# An antibody Fv against a thioredoxin-like fold

A loop methionine, long, flexible and hydrophobic, sits within the site considered here, on a thioredoxin-like fold domain-containing protein. Around it lie a short strand carrying a tryptophan and a loop with adjacent glycines.

Target sequence, possibly one domain of the protein: MTNIKILTMPGCAHCPEAKELAFKMKEEMPDLMVEVIDVSKHPEVAVQYQLMSAPGIVVNDKLEWAGGVPKENDLREKLKSY

Starting Fv: VH: QVQLQQSGAELVKPGASVKLSCKASGYTFTNNELYWVKQRPGQGLEWIGEIYPRDGDTNFNEKFKSKATLTVDKSSSTAYMQLSSLTSEDSAVYYCTRQNQPTYWGQGTLVTVSA VL: DIQMTQSPASLSVSVGETVTITCRASENIYNMLAWYQQKQGKSPQLLVYAASNLADGVPSRFSGSGSGTQYSLKINSLQSEDFGSYYCQHLRKVPFTFGGGTKLEIK

The two are predicted to dock like this:
């Protein structure tokens, strides 16, 4: 079971794009688990995943992207590799 | 390994423009914002602005909005900063940086504005 | 914009002493704070991110702490290679401003 966590922060310019991309992947892969975590309310999560700047894109407990949003095909390929 | 390789030092006259480059390698250039930082001799760090290479979107410190123009060339994985209407206040080292874990900084480009 | 007030601006200390540098943010930055070391003529290097996490390869004599608007960098048992300048930076929202810096000099 593959999961993705989108680590967000209020006022983050690219966080809406990261969330939209994750939910698009969920539509393509119904078994995908998607979580959105506001690290301003859960700063321990930013520490846990070593996030420096939002958005953070965590795939199966590994921070794969931060401070930007991957190309759709790159994220799809990462998710399908599990 | 990630590398940000910046262009060489510039000696320019007041009123001119200069275009600095920052070539990225070792990561997917379009996946991360790239920041530019100014440091005048003996002074602190100033955040100039950022560019998102995927779509060219930028955000600036208001202090630099009319001074700096940020662009990217995705095909060469290179970011550019053009500084316009140069004055002695623009004499500084300019860094490009990717702020992730791990972080990467370019080696800096010295710009000297001299009559 | 979030203003970062860093103190002290400079410090003259001896090897072996313990140093604390502080940064105050003008609003809550939710632990989105980094500390950098810059040696003369070099690019800045990350010491601490997310307020309290040491970057890879950073000696354990460095530690970061704080929350909300108040953050600190502590250097225990200062070594000769620790002299240089130190900066905080918030990464809460653009512009990602720096503190004014702290120049750490040998006494």
């Amino acid at each position: 079971m593959t999961n993705i966590k989108i680590l967000t922060m209020p006022g983050c310019a690219h966080c809406p794009e990261a969330k939209e991309l994750a939910f698009k992947m969920k539509e393509e892969m119904p078994d995908l688990m998607v979580e959105v975590i506001d690290v301003s309310k859960h700063p321990e999560v930013a520490v846990q995943y070593q996030l420096m700047s939002a958005p953070g894109i965590v795939v199966n407990d590994k921070l794969e992207w931060a401070g930007g949003v991957p190309k759709e095909n790159d994220l799809r390929e990462k998710l399908k590799s599990y | 390994q990630v590398q940000l390789q910046q262009s060489g030092a510039e000696l320019v006259k007041p009123g001119a423009s200069v275009k600095l480059s920052c070539k990225a390698s070792g990561y997917t250039f379009t996946n991360n914002e790239l920041y530019w930082v100014k440091q005048r001799p003996g002074q602190g760090l100033e955040w100039i602005g950022e560019i998102y290479p995927r779509d060219g979107d930028t955000n600036f410190n208001e202090k630099f909005k009319s001074k700096a123009t940020l662009t990217v060339d995705k095909s060469s994985s290179t970011a550019y900063m053009q500084l316009s209407s140069l004055t002695s206040e623009d004499s500084a080292v300019y860094y490009c940086t990717r702020q992730n874990q791990p972080t990467y900084w370019g080696q800096g480009t010295l710009v000297t504005v001299s009559a | 914009d979030i203003q970062m007030t860093q103190s002290p601006a400079s410090l003259s200390v001896s090897v072996g002493e313990t140093v604390t540098i502080t940064c105050r943010a003008s609003e809550n930055i939710y632990n989105m704070l980094a500390w950098y070391q810059q040696k003369q003529g070099k690019s800045p290097q990350l010491l601490v991110y997310a307020a309290s996490n040491l970057a890879d390869g950073v000696p354990s004599r460095f530690s970061g702490s704080g929350s909300g608007t108040q953050y600190s960098l502590k250097i225990n048992s200062l070594q000769s290679e620790d002299f240089g300048s130190y900066y905080c930076q918030h990464l809460r929202k653009v512009p990602f401003t720096f503190g004014g810096g702290t120049k750490l000099e040998i006494k």

Nothing here was made or assayed, so every structure and binding outcome is a prediction. Residues are numbered sequentially along each chain, not by an antibody scheme. Each step was built on the best design so far and compared with it.

## The heavy-chain loops and light-chain framework

The first step, heavy-chain Pro102Gly, gave a predicted gain and was kept. Neither residue at this CDR-H3 position held a steady contact with the target, but its surroundings shifted. Heavy-chain Gln101 reached target Leu63, and light-chain Asn53 and Phe96 met target Val47 and Ser53, while hydrogen bonds to target His14 and Ala66 were lost. Removing the rigid proline probably let the loop settle differently.

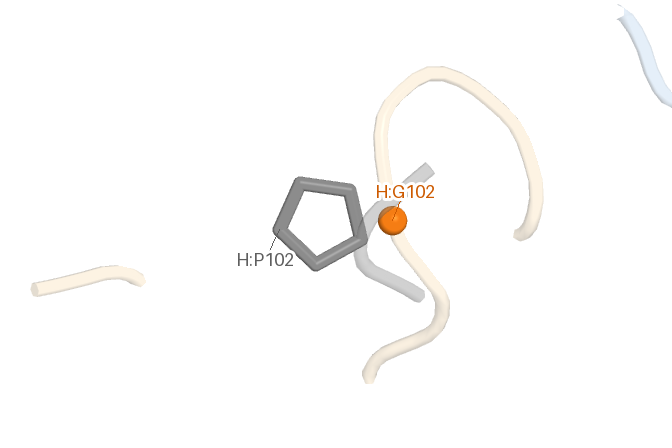
Heavy-chain Pro102Gly, with no target residue near enough to draw; close-ups show the old side chain in gray, the new in orange and target residues in blue. These views use one predicted model apiece and draw its polar contacts as dashes; some don't hold up in repeat predictions, and the text doesn't count them.

Heavy-chain Tyr52Lys came next, a large predicted loss, and was dropped. The CDR-H2 tyrosine had rested against target His14, Gly68 and Val69 and hydrogen-bonded to the Val69 backbone. With lysine, the complex could not be modelled reliably. Glycine leaves the backbone exposed, a surface that a flat ring plausibly covers better than a flexible, charged chain.

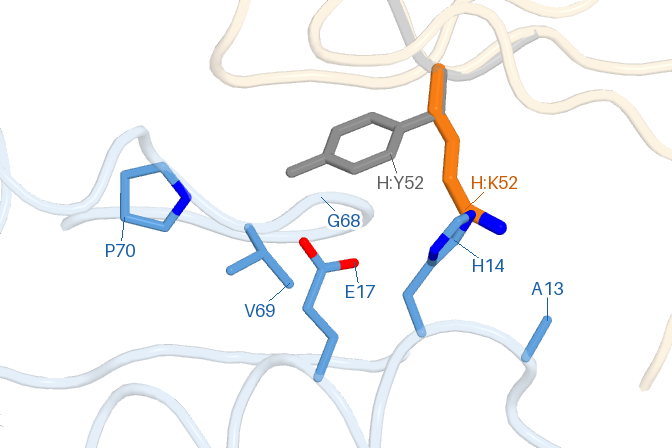
Heavy-chain Tyr52Lys, laid onto the earlier design's pose, near target His14, Gly68 and Val69.

Heavy-chain Asn59Gly + light-chain Tyr49Thr was computed to be strongly unfavorable and was set aside. The CDR-H2 asparagine had only grazed target Ala13, whereas the framework tyrosine lay against target Gln50 and Met52. The variant had no dependable placement. Losing the ring beside the methionine seems the likelier cause, though the mutations were not separated.

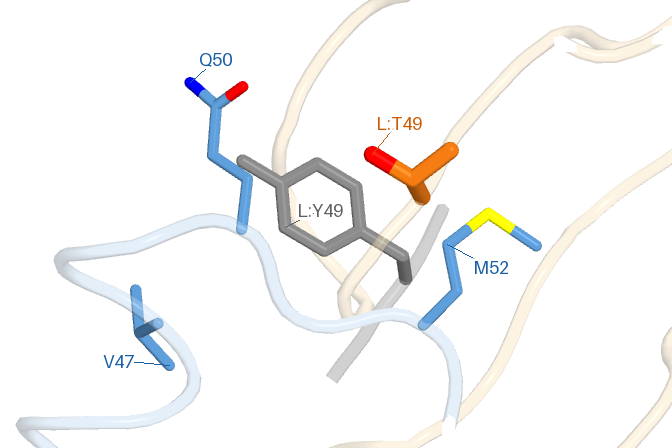
Light-chain Tyr49Thr with target Val47, Gln50 and Met52.

## Along the target's strand and glycine loop

With heavy-chain Asn32Phe + Tyr52Phe, the Fv was expected to be a stronger binder, and both mutations were carried forward. In CDR-H1, position 32 traded a hydrogen bond to the target's Ala66 backbone for nonpolar contact with that residue. Heavy-chain Phe52 gave up the tyrosine's hydrogen bond and its contact with target His14, lying instead along Gly67, Gly68 and Val69.

Meanwhile, heavy-chain Asn31 and Glu33 paired backbone to backbone with target Ala66, and Asn31 also bonded to the target's Glu64 backbone. This closer pairing with the strand may have outweighed the lost salt bridge between heavy-chain Arg54 and target Glu17.

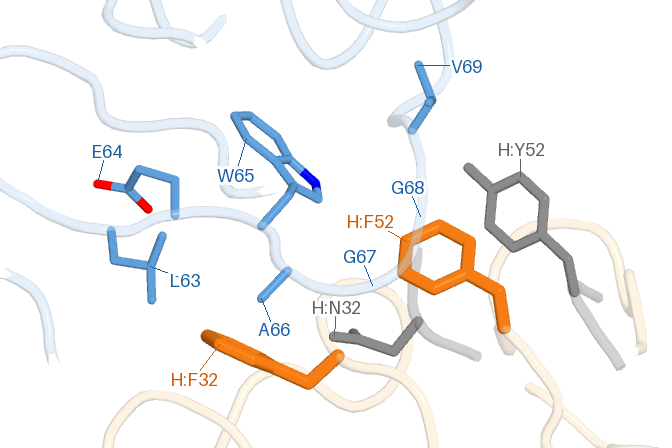
Heavy-chain Asn32Phe + Tyr52Phe beside the target stretch from Leu63 to Val69.

A predicted gain came from heavy-chain Arg54Gln, which joined the design. The CDR-H2 arginine had bonded to the target's Val69 backbone and leaned against Val69, Pro70 and Lys71; glutamine retained only the Pro70 and Lys71 contacts. With the salt bridge already gone, removing a positive charge beside the target's lysine was probably a relief.

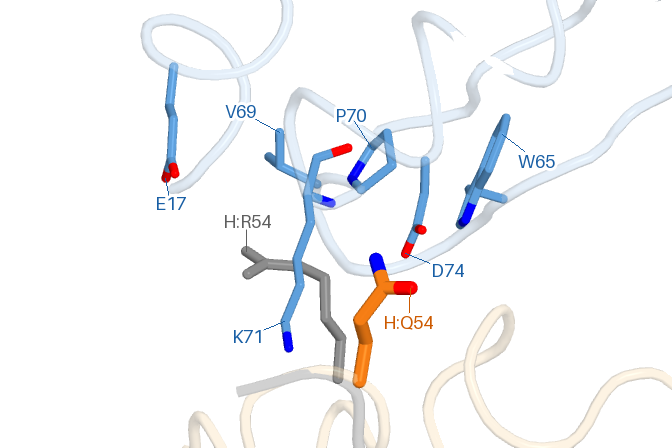
Heavy-chain Arg54Gln near target Glu17, Val69, Pro70 and Lys71.

## CDR-H3 and its neighbors

Heavy-chain Gln101Gly + light-chain Val94Thr was computed to be favorable and became the best design so far. Glycine preserved the backbone pairing with target Gln50 but gave up the glutamine's contacts with target Leu63. Neither residue at light-chain 94, in CDR-L3, touched the target consistently. New hydrogen bonds ran from heavy-chain Gln54 to the target's Lys71 backbone and from light-chain Tyr49 to its Val47 backbone, suggesting a better overall seating that neither mutation could claim alone.

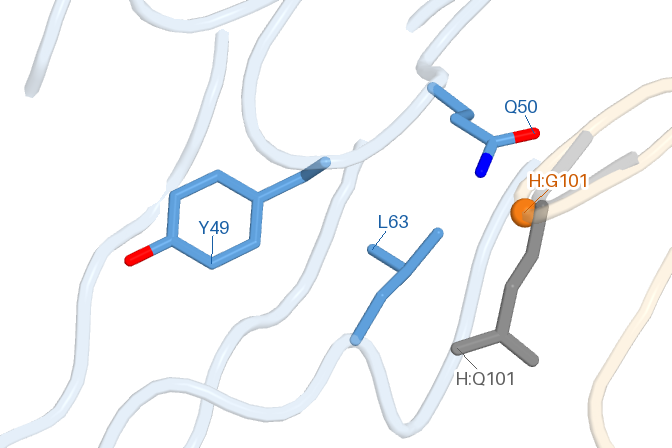
Heavy-chain Gln101Gly with target Tyr49, Gln50 and Leu63.

The step combining heavy-chain Phe32Lys + Gly102Asn + light-chain Ala34Ile produced a large predicted loss and was discarded. Lysine bonded to the target's Leu63 backbone but surrendered the ring's contacts with Leu63, Glu64 and Ala66. Heavy-chain Asn102, like the glycine, only brushed target Gln50. The isoleucine, in CDR-L1, reached target Met52, yet light-chain Leu46 lost that methionine and light-chain Tyr30 left target Met9 and Pro10. The lost ring, crowding around Met52, or both could have been responsible.

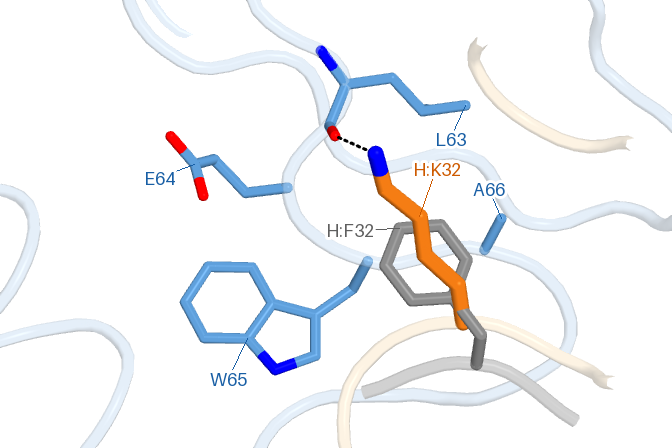
Heavy-chain Phe32Lys beside target Leu63, Glu64, Trp65 and Ala66.

Heavy-chain Gly102Ala was expected to make a weaker binder, so glycine stayed. Both residues made only glancing contact with target Gln50, which left the result unexplained. Since glycine had also outdone proline, the loop may need a backbone shape that glycine adopts most easily.

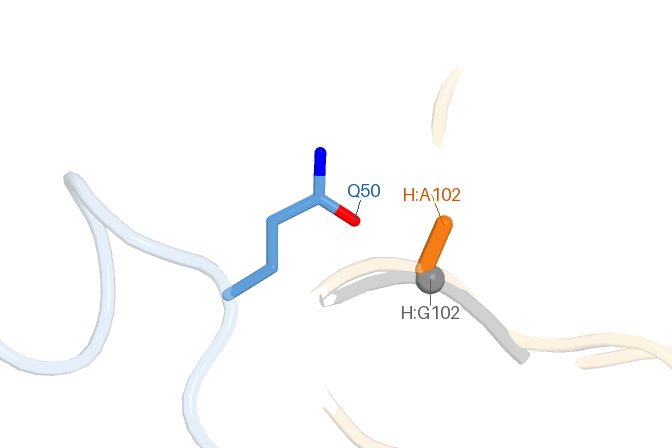
Heavy-chain Gly102Ala next to target Gln50.

## The strand edge and the methionine loop

Heavy-chain Asn31Ile + Phe52Thr + light-chain Tyr30Asn was computed to be highly unfavorable and was not retained. The asparagine had hydrogen-bonded to target Glu64, Trp65 and Ala66, the phenylalanine had covered Gly67 to Val69, and the CDR-L1 tyrosine had touched Met9, Pro10 and Ser40. No trustworthy complex emerged, and with separate patches disturbed together, the blame could not be assigned.

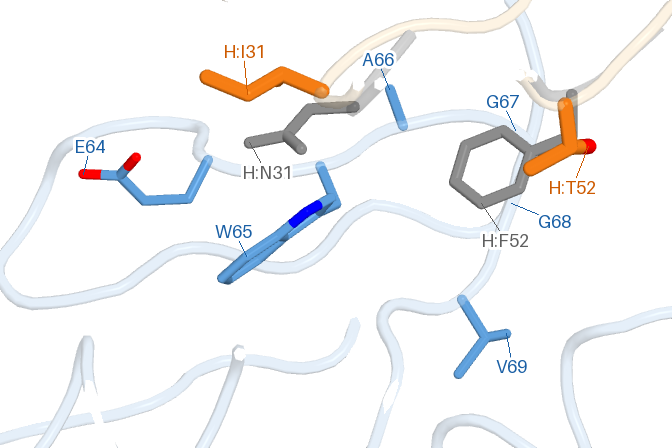
Heavy-chain Asn31Ile + Phe52Thr along the target stretch from Glu64 to Val69.

For heavy-chain Phe32Leu, the predicted loss was large, and phenylalanine remained. Leucine touched target Trp65 and Ala66 but no longer Leu63 or Glu64. Heavy-chain Phe52 also slipped off target Gly67, and heavy-chain Gln54 lost its bond to target Lys71. Hydrophobicity alone was apparently insufficient; the ring's reach and flat shape may have held the neighboring loops in register.

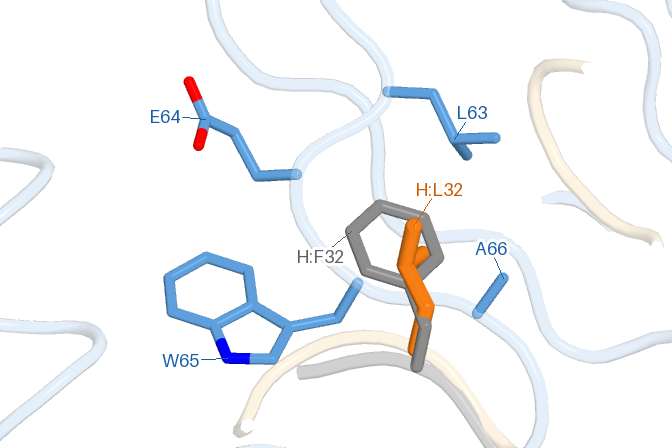
Heavy-chain Phe32Leu against target Leu63, Glu64, Trp65 and Ala66.

Heavy-chain Asn100Tyr + light-chain Met32Leu was expected to be a much weaker binder and went no further. The CDR-H3 asparagine had bonded to the backbone of target Met52 and Ser53. Tyrosine kept a bond to Ser53 and added contacts with target Leu51 and Gly67, but lost those backbone bonds. In CDR-L1, leucine retained target Met9 while losing Val39 and Met52, and light-chain Leu46 also left Met52. Together the mutations seem to have loosened the fit around that methionine.

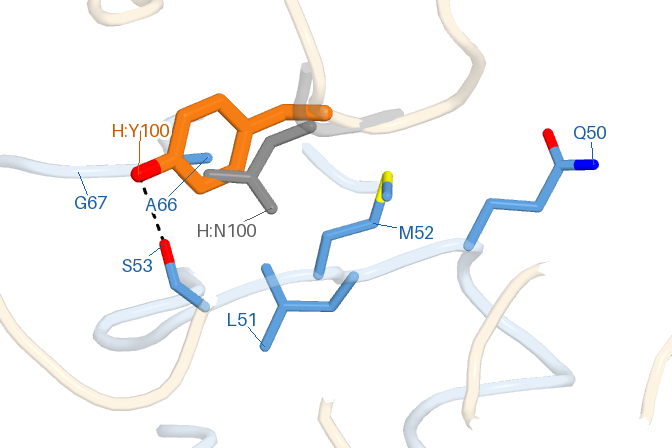
Heavy-chain Asn100Tyr among target Leu51, Met52, Ser53, Ala66 and Gly67.

The outcome of heavy-chain Tyr35Phe + Phe52Leu was a predicted loss, and neither was adopted. Without its hydroxyl, CDR-H1 position 35 could no longer hydrogen-bond to target Ser53. Leucine still met the target's glycines but exchanged Val69 for His14, and contacts elsewhere with target Lys71 and Met52 lapsed. Either the missing hydroxyl or the missing ring could have accounted for this.

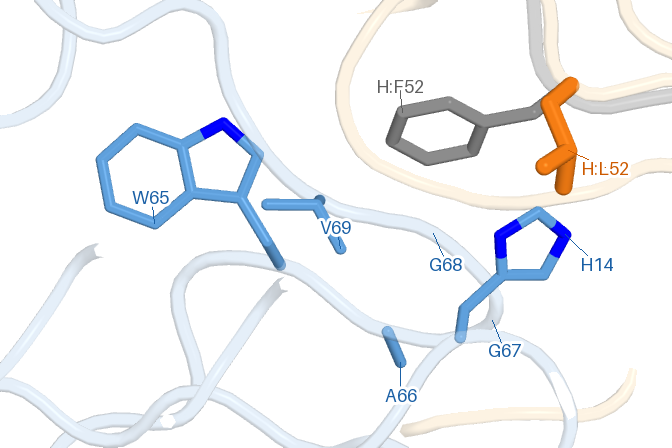
Heavy-chain Phe52Leu near target His14, Gly67, Gly68 and Val69.

Heavy-chain Phe52Trp + Gln99Ile + light-chain Arg92Tyr was expected to be a stronger binder, and all were carried forward. Tryptophan spread across the target from Trp65 to Val69 and hydrogen-bonded to the Val69 backbone, consistent with a broad ring bearing a polar NH. In CDR-H3, isoleucine offered target Met52 a more hydrophobic partner than glutamine had. The CDR-L3 tyrosine lay against target Pro10 and Gly11, replacing the arginine's Met9 contact and Pro10 backbone bond. The combination tolerated lost contacts elsewhere with target His14, Met9 and Ser40, though individual contributions remained unresolved.

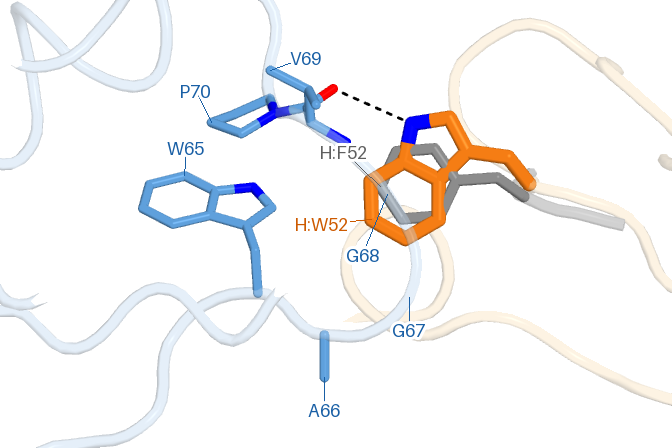
Heavy-chain Phe52Trp along the target stretch from Trp65 to Pro70.

## CDR-H1 beside the target's tryptophan

Heavy-chain Asn31Leu brought a large predicted loss and was rejected. Leucine still lay against target Trp65 and kept the backbone pairing with Ala66, but could not reproduce the amide's hydrogen bonds to Trp65 and the Glu64 backbone. Heavy-chain Gln54 also swapped its bond to target Val69 for one to Asp74. As the sizes of asparagine and leucine are similar, the polar group was probably what mattered.

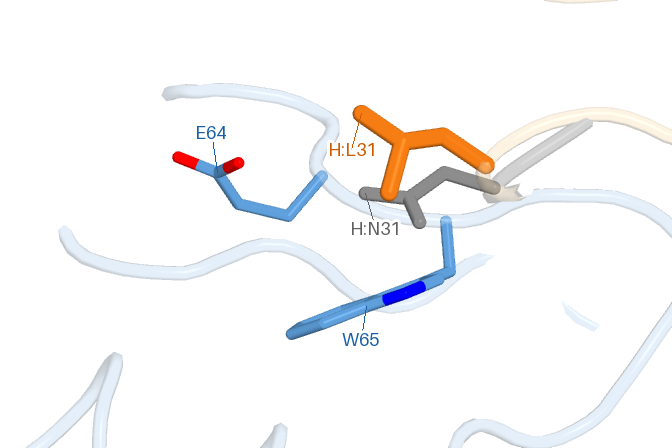
Heavy-chain Asn31Leu with target Glu64 and Trp65.

Heavy-chain Asn31Ile + Glu33Phe + light-chain Ala34Tyr was computed to be very unfavorable and was left behind. Its position on the target was too uncertain to read contacts from. Besides removing the same amide, it put rings where the CDR-H1 glutamate had adjoined target Ala66 and Gly67 and where the alanine had skimmed target Met52, so crowding may have contributed.

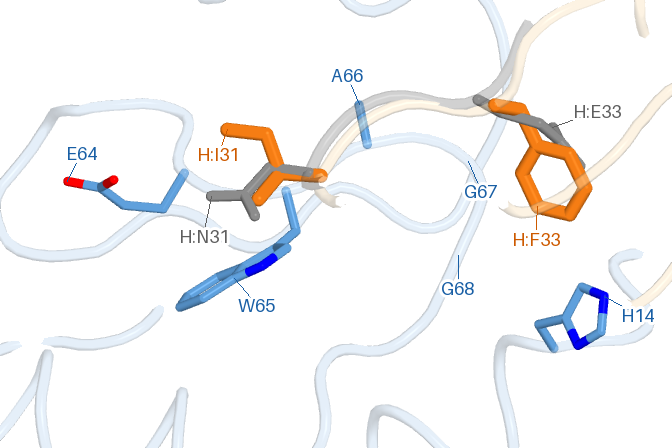
Heavy-chain Asn31Ile + Glu33Phe near target His14 and the stretch from Glu64 to Gly68.

With heavy-chain Asn31Tyr + Ile99Tyr + Gly102Asn, a much weaker binder was expected, and the best design so far stood. Heavy-chain Tyr31 touched target Trp65 but, like leucine, lacked the amide's bonds. Heavy-chain Tyr99 stayed against target Met52, and Asn102 gained a backbone bond to target Gln50, while heavy-chain Trp52 lost target Ala66. The result agreed with the single mutations at positions 31 and 102, without isolating a cause.

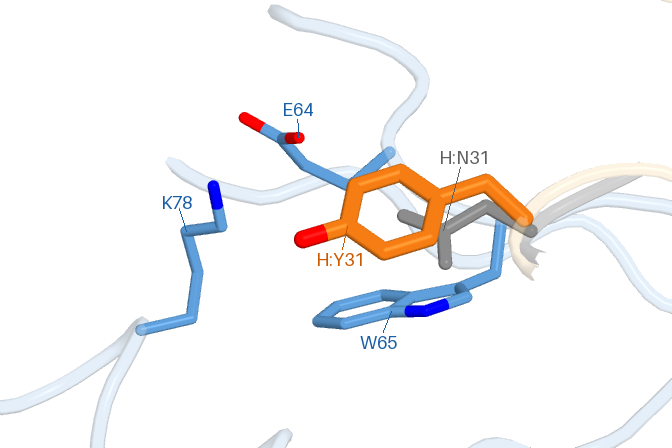
Heavy-chain Asn31Tyr near target Glu64, Trp65 and Lys78.

## What this target wants

The overall best design carried heavy-chain Asn32Phe + Tyr52Trp + Arg54Gln + Gln99Ile + Gln101Gly + Pro102Gly and light-chain Arg92Tyr + Val94Thr. It was expected to be a far stronger binder than the start, and its interface was modelled with confidence.

Final Fv: VH: QVQLQQSGAELVKPGASVKLSCKASGYTFTNFELYWVKQRPGQGLEWIGEIWPQDGDTNFNEKFKSKATLTVDKSSSTAYMQLSSLTSEDSAVYYCTRINGGTYWGQGTLVTVSA VL: DIQMTQSPASLSVSVGETVTITCRASENIYNMLAWYQQKQGKSPQLLVYAASNLADGVPSRFSGSGSGTQYSLKINSLQSEDFGSYYCQHLYKTPFTFGGGTKLEIK

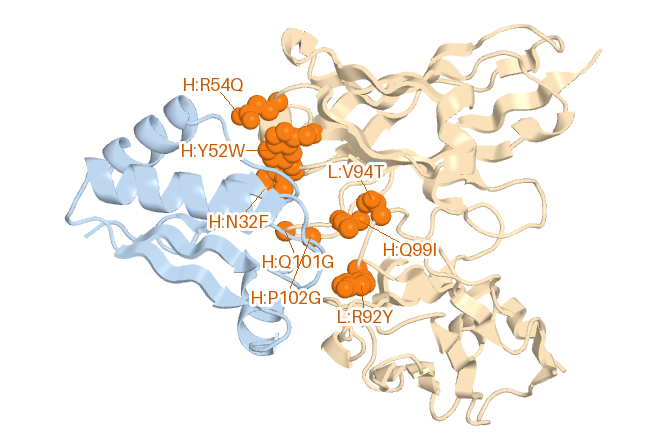
The whole final complex, with the target in pale blue, the binder in pale orange and side chains differing from the start as orange spheres.

Along the target stretch from Leu63 to Val69, the predictions favored backbone pairing with Ala66, supported by asparagine at heavy-chain 31, phenylalanine at 32 and an aromatic ring at 52. Beside target Lys71, they preferred neutral glutamine to arginine at heavy-chain 54. In CDR-H3 they favored glycine at 102, probably for loop shape.

Around target Met52, the evidence came from combined mutations and was less direct. The favored design surrounded it with heavy-chain Ile99 and light-chain Leu46, Tyr49 and Leu91, while heavy-chain Asn100 and Tyr35 supplied hydrogen bonds at target Ser53. Light-chain Tyr30, Met32 and Tyr92 covered the target's Met9 to Gly11 loop.

The predictions argued most clearly against leucine at heavy-chain 31 or 32, lysine at 52 and even alanine at 102. More tentatively, they discouraged extra bulk at heavy-chain 100 or light-chain 34, close to the target's Met52.